The binder covers a largely helical face of an HTH iclR-type domain-containing protein from Methylophilaceae, where nonpolar side chains lie beside a more polar, arginine-rich patch. All structures and changes in binding described here are computed, and none is confirmed by measurement.

The target sequence is MLLECDHHEVQVRADFAYGQLDVLERATVPLEPAQPDPFQLDHSAVLMLSILELLHTEHEAGRAHVSLAVICKRLEIRMSTLQRLMTALSEQLLVDVSTQKERLVAALTASGEDISLALQAA

The starting minibinder, 72 residues in four helices, is MDPRARRIAARNPELGLRFARALERFDGEERELAELVRRDPEEARRRERAEDSLYIREKYRNAVQFADEAAQ

Here is the predicted structure of the unmutated complex.
Amino acid sequence: MLLECDHHEVQVRADFAYGQLDVLERATVPLEPAQPDPFQLDHSAVLMLSILELLHTEHEAGRAHVSLAVICKRLEIRMSTLQRLMTALSEQLLVDVSTQKERLVAALTASGEDISLALQAA
Amino acid sequence: MDPRARRIAARNPELGLRFARALERFDGEERELAELVRRDPEEARRRERAEDSLYIREKYRNAVQFADEAAQ
């Protein structure tokens, strides 16, 4: 059982600490993950695309800048995870992170908007 | 490769590459965090608590701003 820490459960985030005692619970749920996670396969890509889509939707509603706290709430992720996502996206000039009134906010760049539009057209 | 990333690349190869680079950067950060959790779980928790504290501060600022607008 302990050697069964497979690839799907290598989320070494916080779950790993109880691997032995958790084995029974995992062994009894072979069908689907019971995690409170709105995204399933290819989790990183789903998160990045969700960020771009959220920013695009807010921009269409007249809100070009969205606070990182709102993004965390909408996507149900920790700020630490969001900051790593935003760093990766910002390095590729797909989002822009700035400070407004002492709050971190994000906006799409032209390239990030192009990605969002390309996904909708398909 | 995620099918949606492939669709981005089909429409604009440069944007597809940039999206793929962002994914690789984030996945690399996640792998480094996983190794830190194994090696020094207290430091990993300390780093995450610091980032999460910023989130709590921003939620408070948002709530105050909303209350001020509602009081108009």
């Amino acid at each position: 059982m302990l050697l069964e820490c497979d690839h799907h459960e290598v989320q070494v985030r916080a779950d790993f600490a109880y691997g032995q005692l958790d084995v029974l619970e995992r062994a009894t749920v072979p069908l689907e993950p019971a995690q409170p996670d709105p995204f399933q396969l290819d989790h990183s890509a789903v998160l990045m695309l969700s960020i771009l889509e959220l920013l695009h939707t807010e921009h269409e509603a007249g809100r070009a800048h969205v606070s990182l706290a709102v993004i965390c709430k909408r996507l149900e992720i920790r700020m630490s995870t969001l900051q790593r996502l935003m760093t990766a996206l910002s390095e590729q000039l797909l989002v822009d992170v700035s400070t407004q009134k002492e709050r971190l906010v994000a906006a799409l760049t032209a390239s990030g908007e192009d990605i969002s539009l390309a996904l909708q057209a398909a | 490769m995620d099918p949606r990333a492939r669709r981005i690349a089909a429409r604009n190869p440069e944007l597809g590459l940039r999206f793929a680079r962002a994914l690789e950067r984030f996945d690399g950060e996640e792998r480094e965090l996983a190794e830190l959790v194994r090696r020094d779980p207290e430091e990993a928790r300390r780093r995450e608590r610091a980032e999460d504290s910023l989130y709590i501060r921003e939620k408070y600022r948002n709530a105050v701003q909303f209350a001020d607008e509602a009081a108009q």

Each candidate carries swaps in the parent sequence, meaning the best binder so far, and is judged against it.

The first candidate changes phenylalanine 26 to methionine, aspartate 27 to tyrosine and glutamine 65 to tyrosine. The phenylalanine lies against target Met48, Thr81 and Leu85, while the other two hydrogen-bond to target Ser44 and Arg103, respectively. The predicted outcome is a loss of engagement. Methionine keeps most of the ring's neighbours, but both tyrosines replace hydrogen bonds with simple packing, possibly a poor exchange.

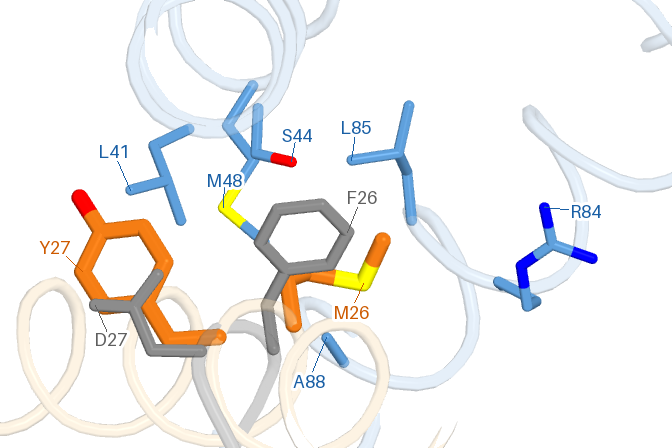
Phenylalanine 26 to methionine and aspartate 27 to tyrosine near target Leu41, Ser44 and Met48, with old side chains gray, new ones orange and target residues blue. Here and below, any dashes link polar atoms that lie close in one sampled model; the description keeps to bonds found in a majority of the models.

The next changes aspartate 2 to glutamine, alanine 22 to glycine and glutamate 30 to histidine. In the parent sequence, these respectively approach target Asp42, nestle against target Met48, Ala88 and Leu89, and pair with target Arg84. With these swaps, engagement will likely be impaired. Glutamine removes a repulsion, but losing the alanine methyl and the salt bridge may outweigh that relief.

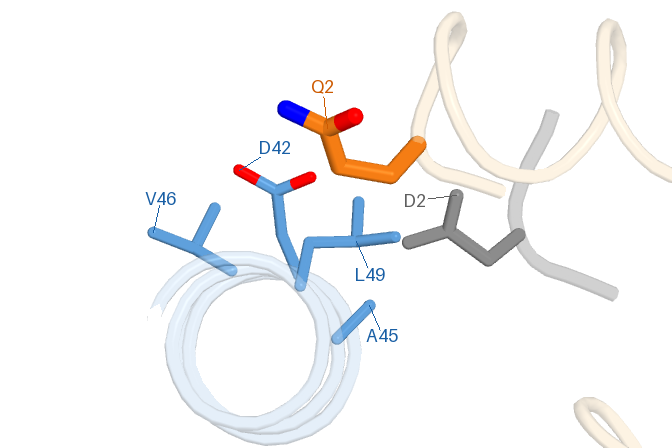
Aspartate 2 to glutamine near target Asp42, Val46 and Leu49.

Leucine 15 to methionine comes with glutamine 65 to serine. The leucine rests on target Ser111, Asp114 and Ile115, and the glutamine bonds to target Arg103. Modelled complex formation suffers. Methionine loses touch with target Asp114 and serine seems too short to keep the hydrogen bond, so either could be responsible.

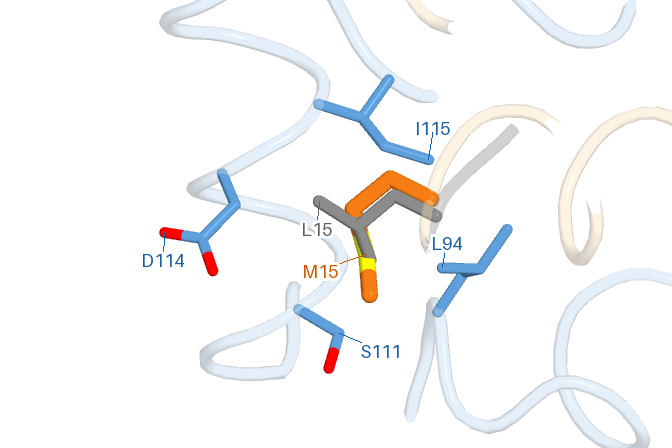
Leucine 15 to methionine near target Ser111, Asp114 and Ile115.

Arginine 21 to glutamine alters a contact with target Gln92, while alanine 34 to leucine enlarges a residue with no steady partner. This candidate is predicted to bind about as well. Glutamine keeps the contact and leucine reaches target Ala17 and Gln20, but the binder shifts and loses a salt bridge, perhaps cancelling the added packing.

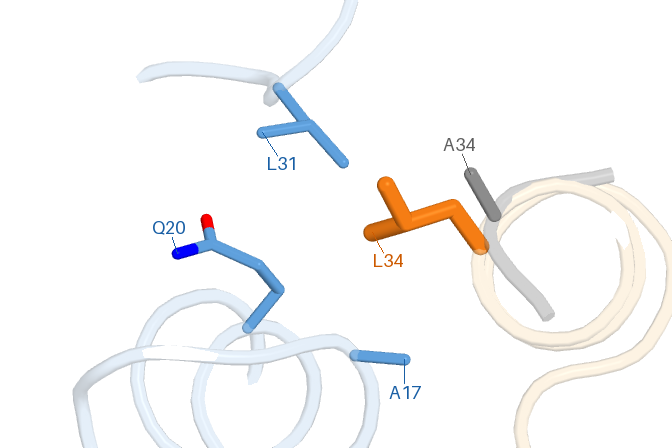
Alanine 34 to leucine near target Ala17 and Gln20.

In the third helix, glutamate 51 to glutamine and arginine 61 to histidine alter a hydrogen bond to target Gln83 and a salt bridge to target Glu102. The computed outcome is essentially no change. Glutamine makes the same bond without a charge, and histidine gives up the bridge, suggesting that neither charge is essential.

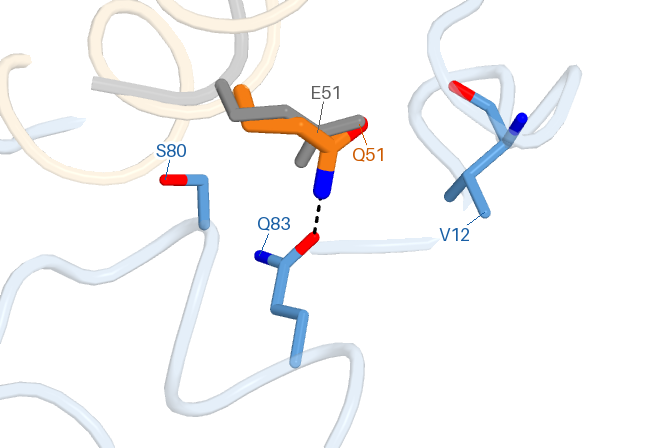
Glutamate 51 to glutamine near target Ser80 and Gln83.

Another candidate combines arginine 18 to lysine, leucine 23 to phenylalanine and, outside the interface, valine 37 to isoleucine. The arginine bonds to target Ser111 and the backbone of target Gln92 and Leu93, while the leucine touches target Ser44, Ala45 and Met48. Engagement is expected to weaken. Lysine keeps only the bond to target Gln92, plausibly because it lacks arginine's spread of donors, and phenylalanine trades target Met48 for Leu41.

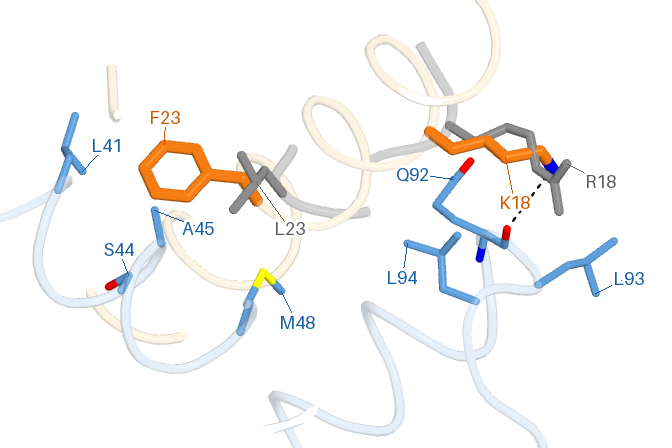
Arginine 18 to lysine and leucine 23 to phenylalanine near target Gln92, Leu41 and Met48.

Arginine 11 to tyrosine, glutamate 58 to isoleucine and arginine 61 to asparagine come together. The originals meet target Ala118 and Ala121, the target Leu104 backbone, and target Glu102 and Arg103, respectively. Predicted complex formation hardly differs. Tyrosine retains target Ala118 while the other two largely disengage, so their polar contacts appear dispensable.

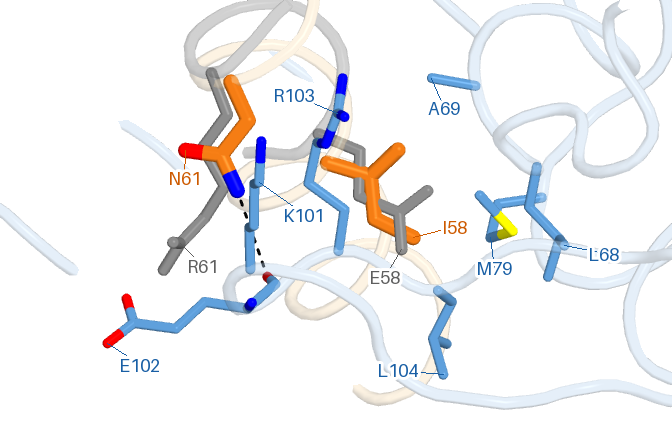
Glutamate 58 to isoleucine and arginine 61 to asparagine near target Glu102, Arg103 and Leu104.

Leucine 15 to lysine and arginine 18 to methionine replace neighbours that both contact target Ser111. The candidate binds worse in the model. Lysine gains a salt bridge to target Asp114, but methionine, lying on target Gln92 and Leu94, cannot donate arginine's hydrogen bonds, which may matter more.

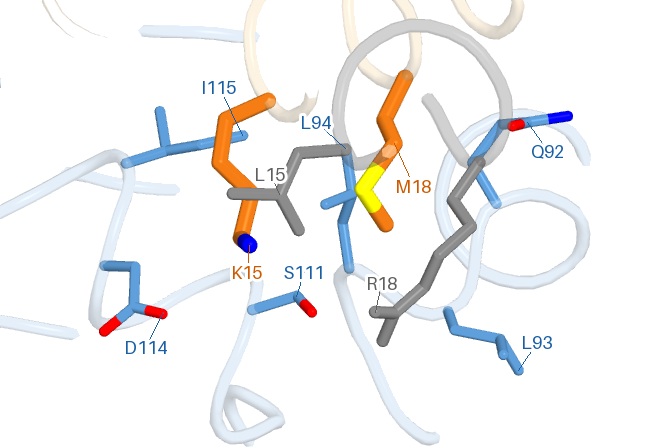
Leucine 15 to lysine and arginine 18 to methionine near target Gln92, Ser111 and Asp114.

Arginine 7 to proline and glutamate 29 to threonine alter residues that only graze the target, while glutamate 48 to aspartate shortens a partner of target Arg78 and Arg84. The predicted outcome is much the same engagement. Aspartate keeps the bridge to target Arg78 and bonds to target Ser80, and threonine settles against target Arg84, perhaps offsetting the bridge lost there.

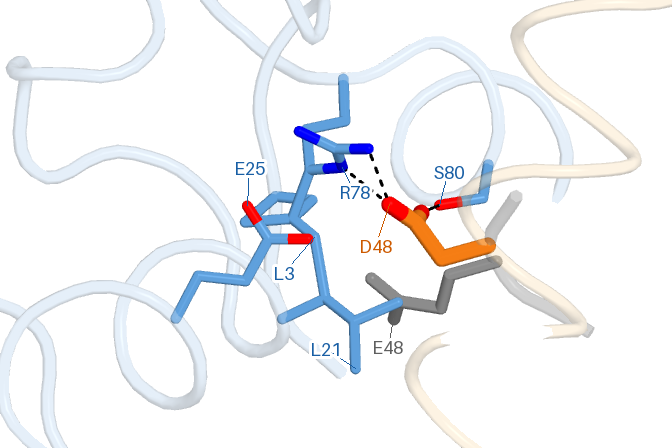
Glutamate 48 to aspartate near target Arg78 and Ser80.

Leucine 15 to glutamine and alanine 22 to histidine affect packing around target Ile115 and Leu89, respectively. If the binder takes on both, engagement is expected to be severely impaired. No reliable arrangement emerges, so contacts cannot explain the result, although polarity at the first site and bulk at the second are plausible causes.

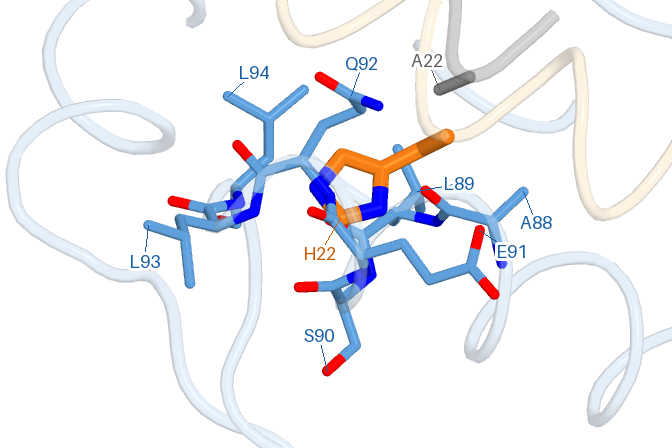
Alanine 22 to histidine, overlaid on the parent complex near target Ala88, Leu89 and Gln92.

Tyrosine 55 to serine accompanies glutamate 58 to phenylalanine. The tyrosine covers target Ala69, Cys72 and Met79, and the glutamate bonds to the target Leu104 backbone. There is little consequence for computed complex formation. Serine makes no lasting contact, but phenylalanine leans on target Leu104, so one ring may compensate for the other.

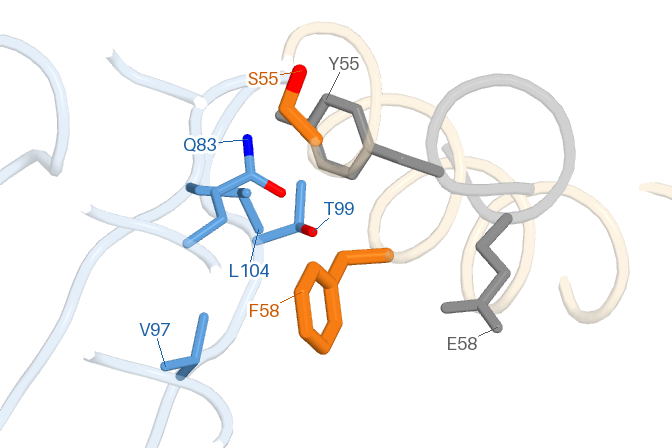
Tyrosine 55 to serine and glutamate 58 to phenylalanine near target Val97 and Leu104.

Glutamate 29 to leucine is paired with isoleucine 56 to tyrosine. The glutamate only brushes target Arg84, and the isoleucine has no steady partner. This candidate is predicted to bind better and becomes the parent sequence. Leucine lies against target Arg84 and Thr87, probably using their nonpolar carbons. Tyrosine stays clear of the target, though an indirect contribution cannot be excluded.

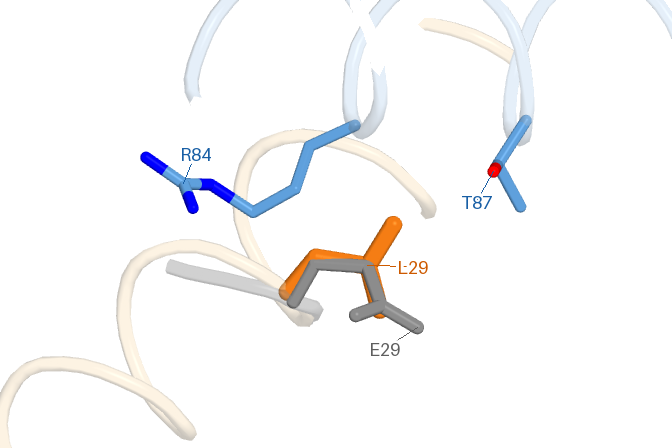
Glutamate 29 to leucine near target Arg84 and Thr87.

Glutamate 30 to methionine and glutamate 51 to isoleucine replace a salt bridge partner of target Arg84 and a hydrogen bond partner of target Gln83. The modelled outcome is an improvement, and both swaps are carried forward. In a shifted complex, methionine meets target Pro36 and isoleucine spans target Met79, Ser80 and Gln83. Burying nonpolar surface may be worth more here than polar bonds that compete with water.

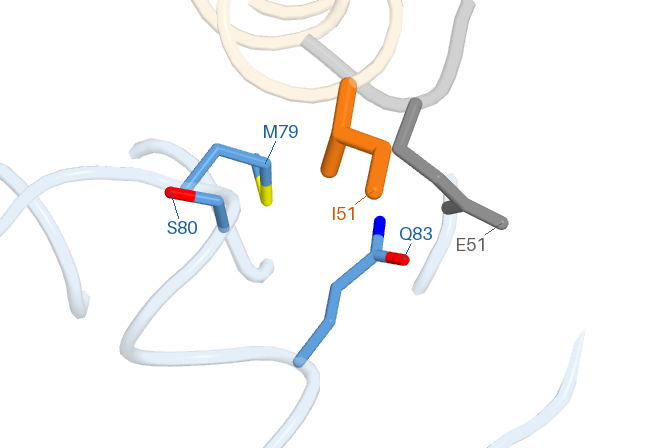
Glutamate 51 to isoleucine near target Met79, Ser80 and Gln83.

Next come arginine 4 to phenylalanine, arginine 25 to tryptophan and glutamine 65 to glutamate. The first arginine touches target Leu49 and Leu119, the second pairs with target Glu91, and the glutamine now only skims the target. Engagement is expected to be enhanced, and all three enter the parent sequence. Phenylalanine covers target Val46 and Leu49, tryptophan covers target Ala88 and Glu91, and glutamate makes no steady contact. Aromatic packing is a likely reason, though neither ring is tested alone.

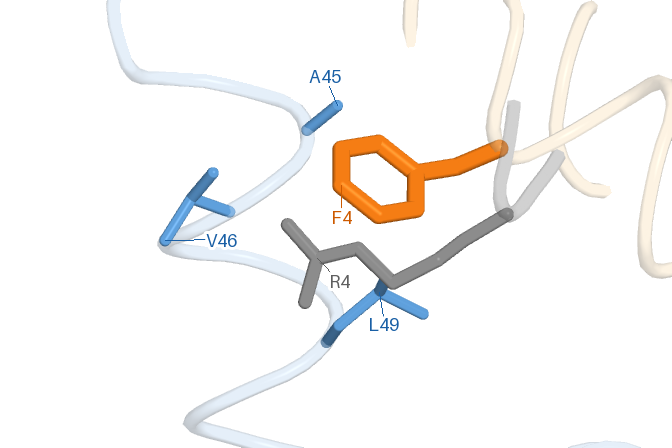
Arginine 4 to phenylalanine near target Val46 and Leu49.

Leucine 15 to histidine, phenylalanine 19 to isoleucine and alanine 22 to threonine alter one face of the second helix, which covers target Met48, Leu49, Leu89 and Ile115. The predicted consequence for complex formation is a large loss. The binder sits differently, with isoleucine and threonine both displaced from target Met48, suggesting that the original shapes together set the helix's position.

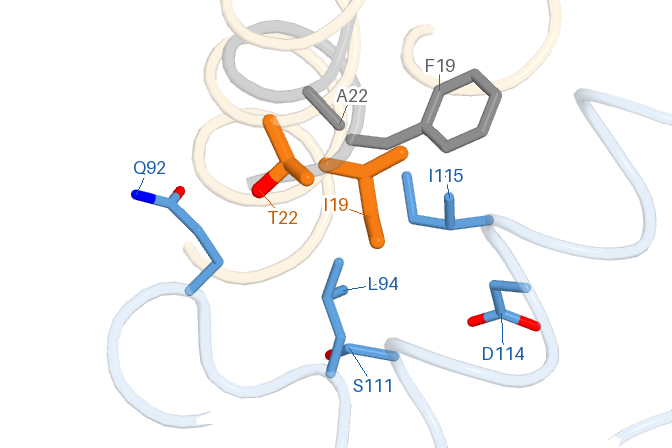
Phenylalanine 19 to isoleucine and alanine 22 to threonine near target Leu94 and Ile115.

Another candidate carries leucine 23 to isoleucine, isoleucine 51 to glutamine and glutamate 58 to tyrosine, at positions touching target Met48, Met79 and Arg103, respectively. It is predicted to bind worse. Tyrosine adds a hydrogen bond to target Arg103, but the new isoleucine retains only target Ala45 and glutamine only target Ser80, so thinner packing probably dominates.

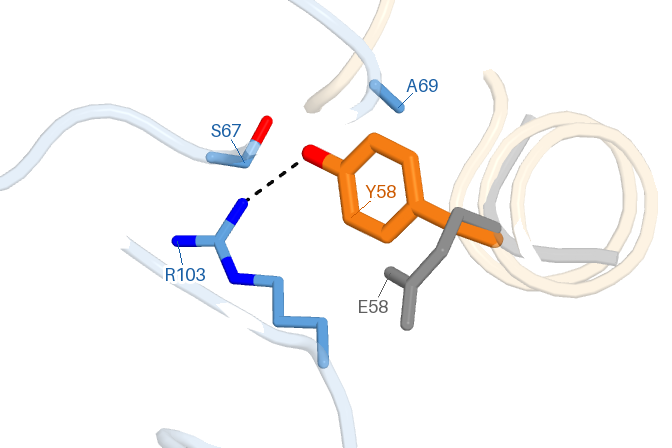
Glutamate 58 to tyrosine near target Ala69 and Arg103.

Leucine 23 to glutamine and glutamate 69 to tyrosine alter the packing against target Ala45 and Met48 and a salt bridge to target Arg103. The computed outcome is a severe loss. There is no trustworthy structure to interpret, but an amide may be poorly tolerated on this nonpolar patch.

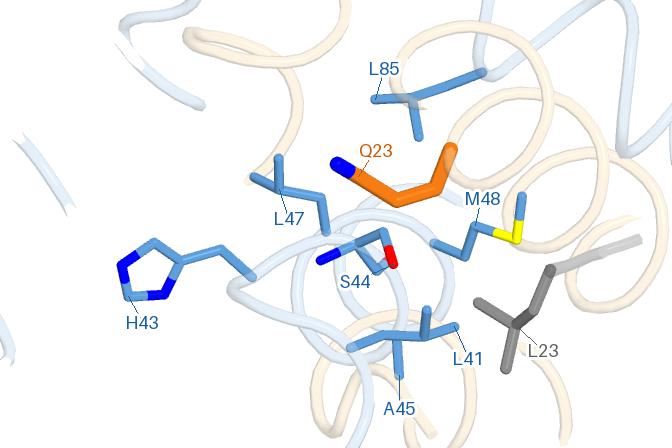
Leucine 23 to glutamine, overlaid on the parent complex near target Ser44, Ala45 and Met48.

Leucine 15 to alanine joins tryptophan 25 to arginine and lysine 59 to tyrosine. The leucine spans target Ser111, Asp114 and Ile115, the tryptophan covers target Ala88 and Glu91, and the lysine is unengaged. With these swaps, predicted engagement falls sharply. Alanine reaches only target Ile115, and binder Arg18 loses its bonds to target Leu93 and Ser111. Arginine keeps the tryptophan's neighbours and tyrosine finds target Ala69, apparently without compensating.

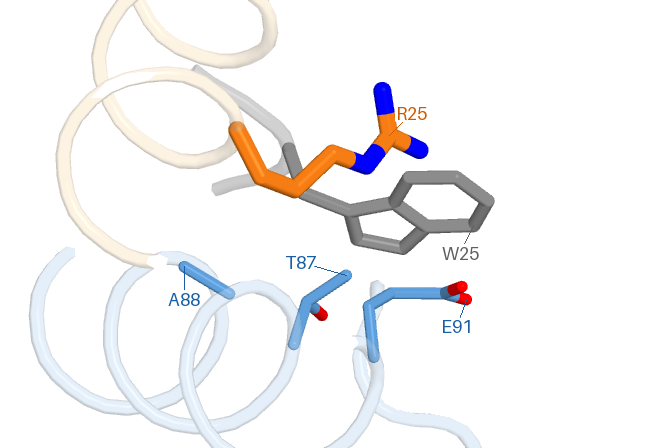
Tryptophan 25 to arginine near target Ala88 and Glu91.

The best design overall differs from the start by binder Phe4, Trp25, Leu29, Met30, Ile51, Tyr56 and Glu65. Its interface is confidently modelled, and it is predicted to engage the target far better.

Its sequence is MDPFARRIAARNPELGLRFARALEWFDGLMRELAELVRRDPEEARRRERAIDSLYYREKYRNAVEFADEAAQ

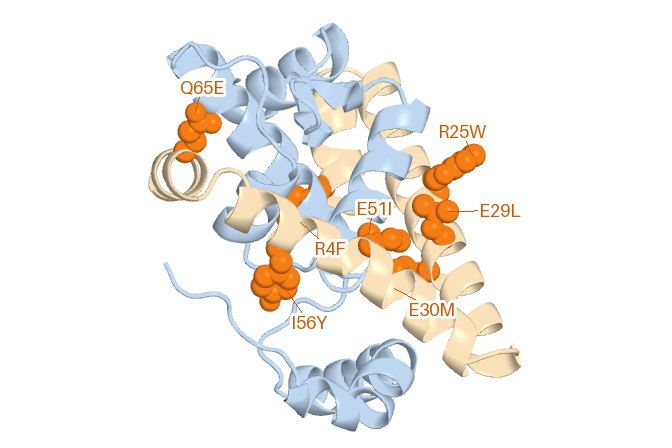
The final complex, with the target pale blue, the binder pale orange and side chains that differ from the start as orange spheres.

The predictions favor an interface built on the binder's second helix. Binder Leu15, Phe19, Leu23 and Phe26 supply fitted nonpolar side chains for the surface around target Met48 and Ile115, with a small Ala22 among them and Arg18 donating hydrogen bonds to the target backbone. Every candidate altering these positions fares worse, although each carries several swaps and individual blame remains uncertain.

Around this core, the predictions favor aromatic rings at binder positions 4 and 25 and nonpolar side chains at 29, 30 and 51, even beside charged target residues. Polar contacts from binder positions 58 and 61 appear negotiable. What they discourage is making binder positions 15 or 23 polar, resizing position 22, or giving up core packing or the bonds of binder Arg18 for a new contact elsewhere.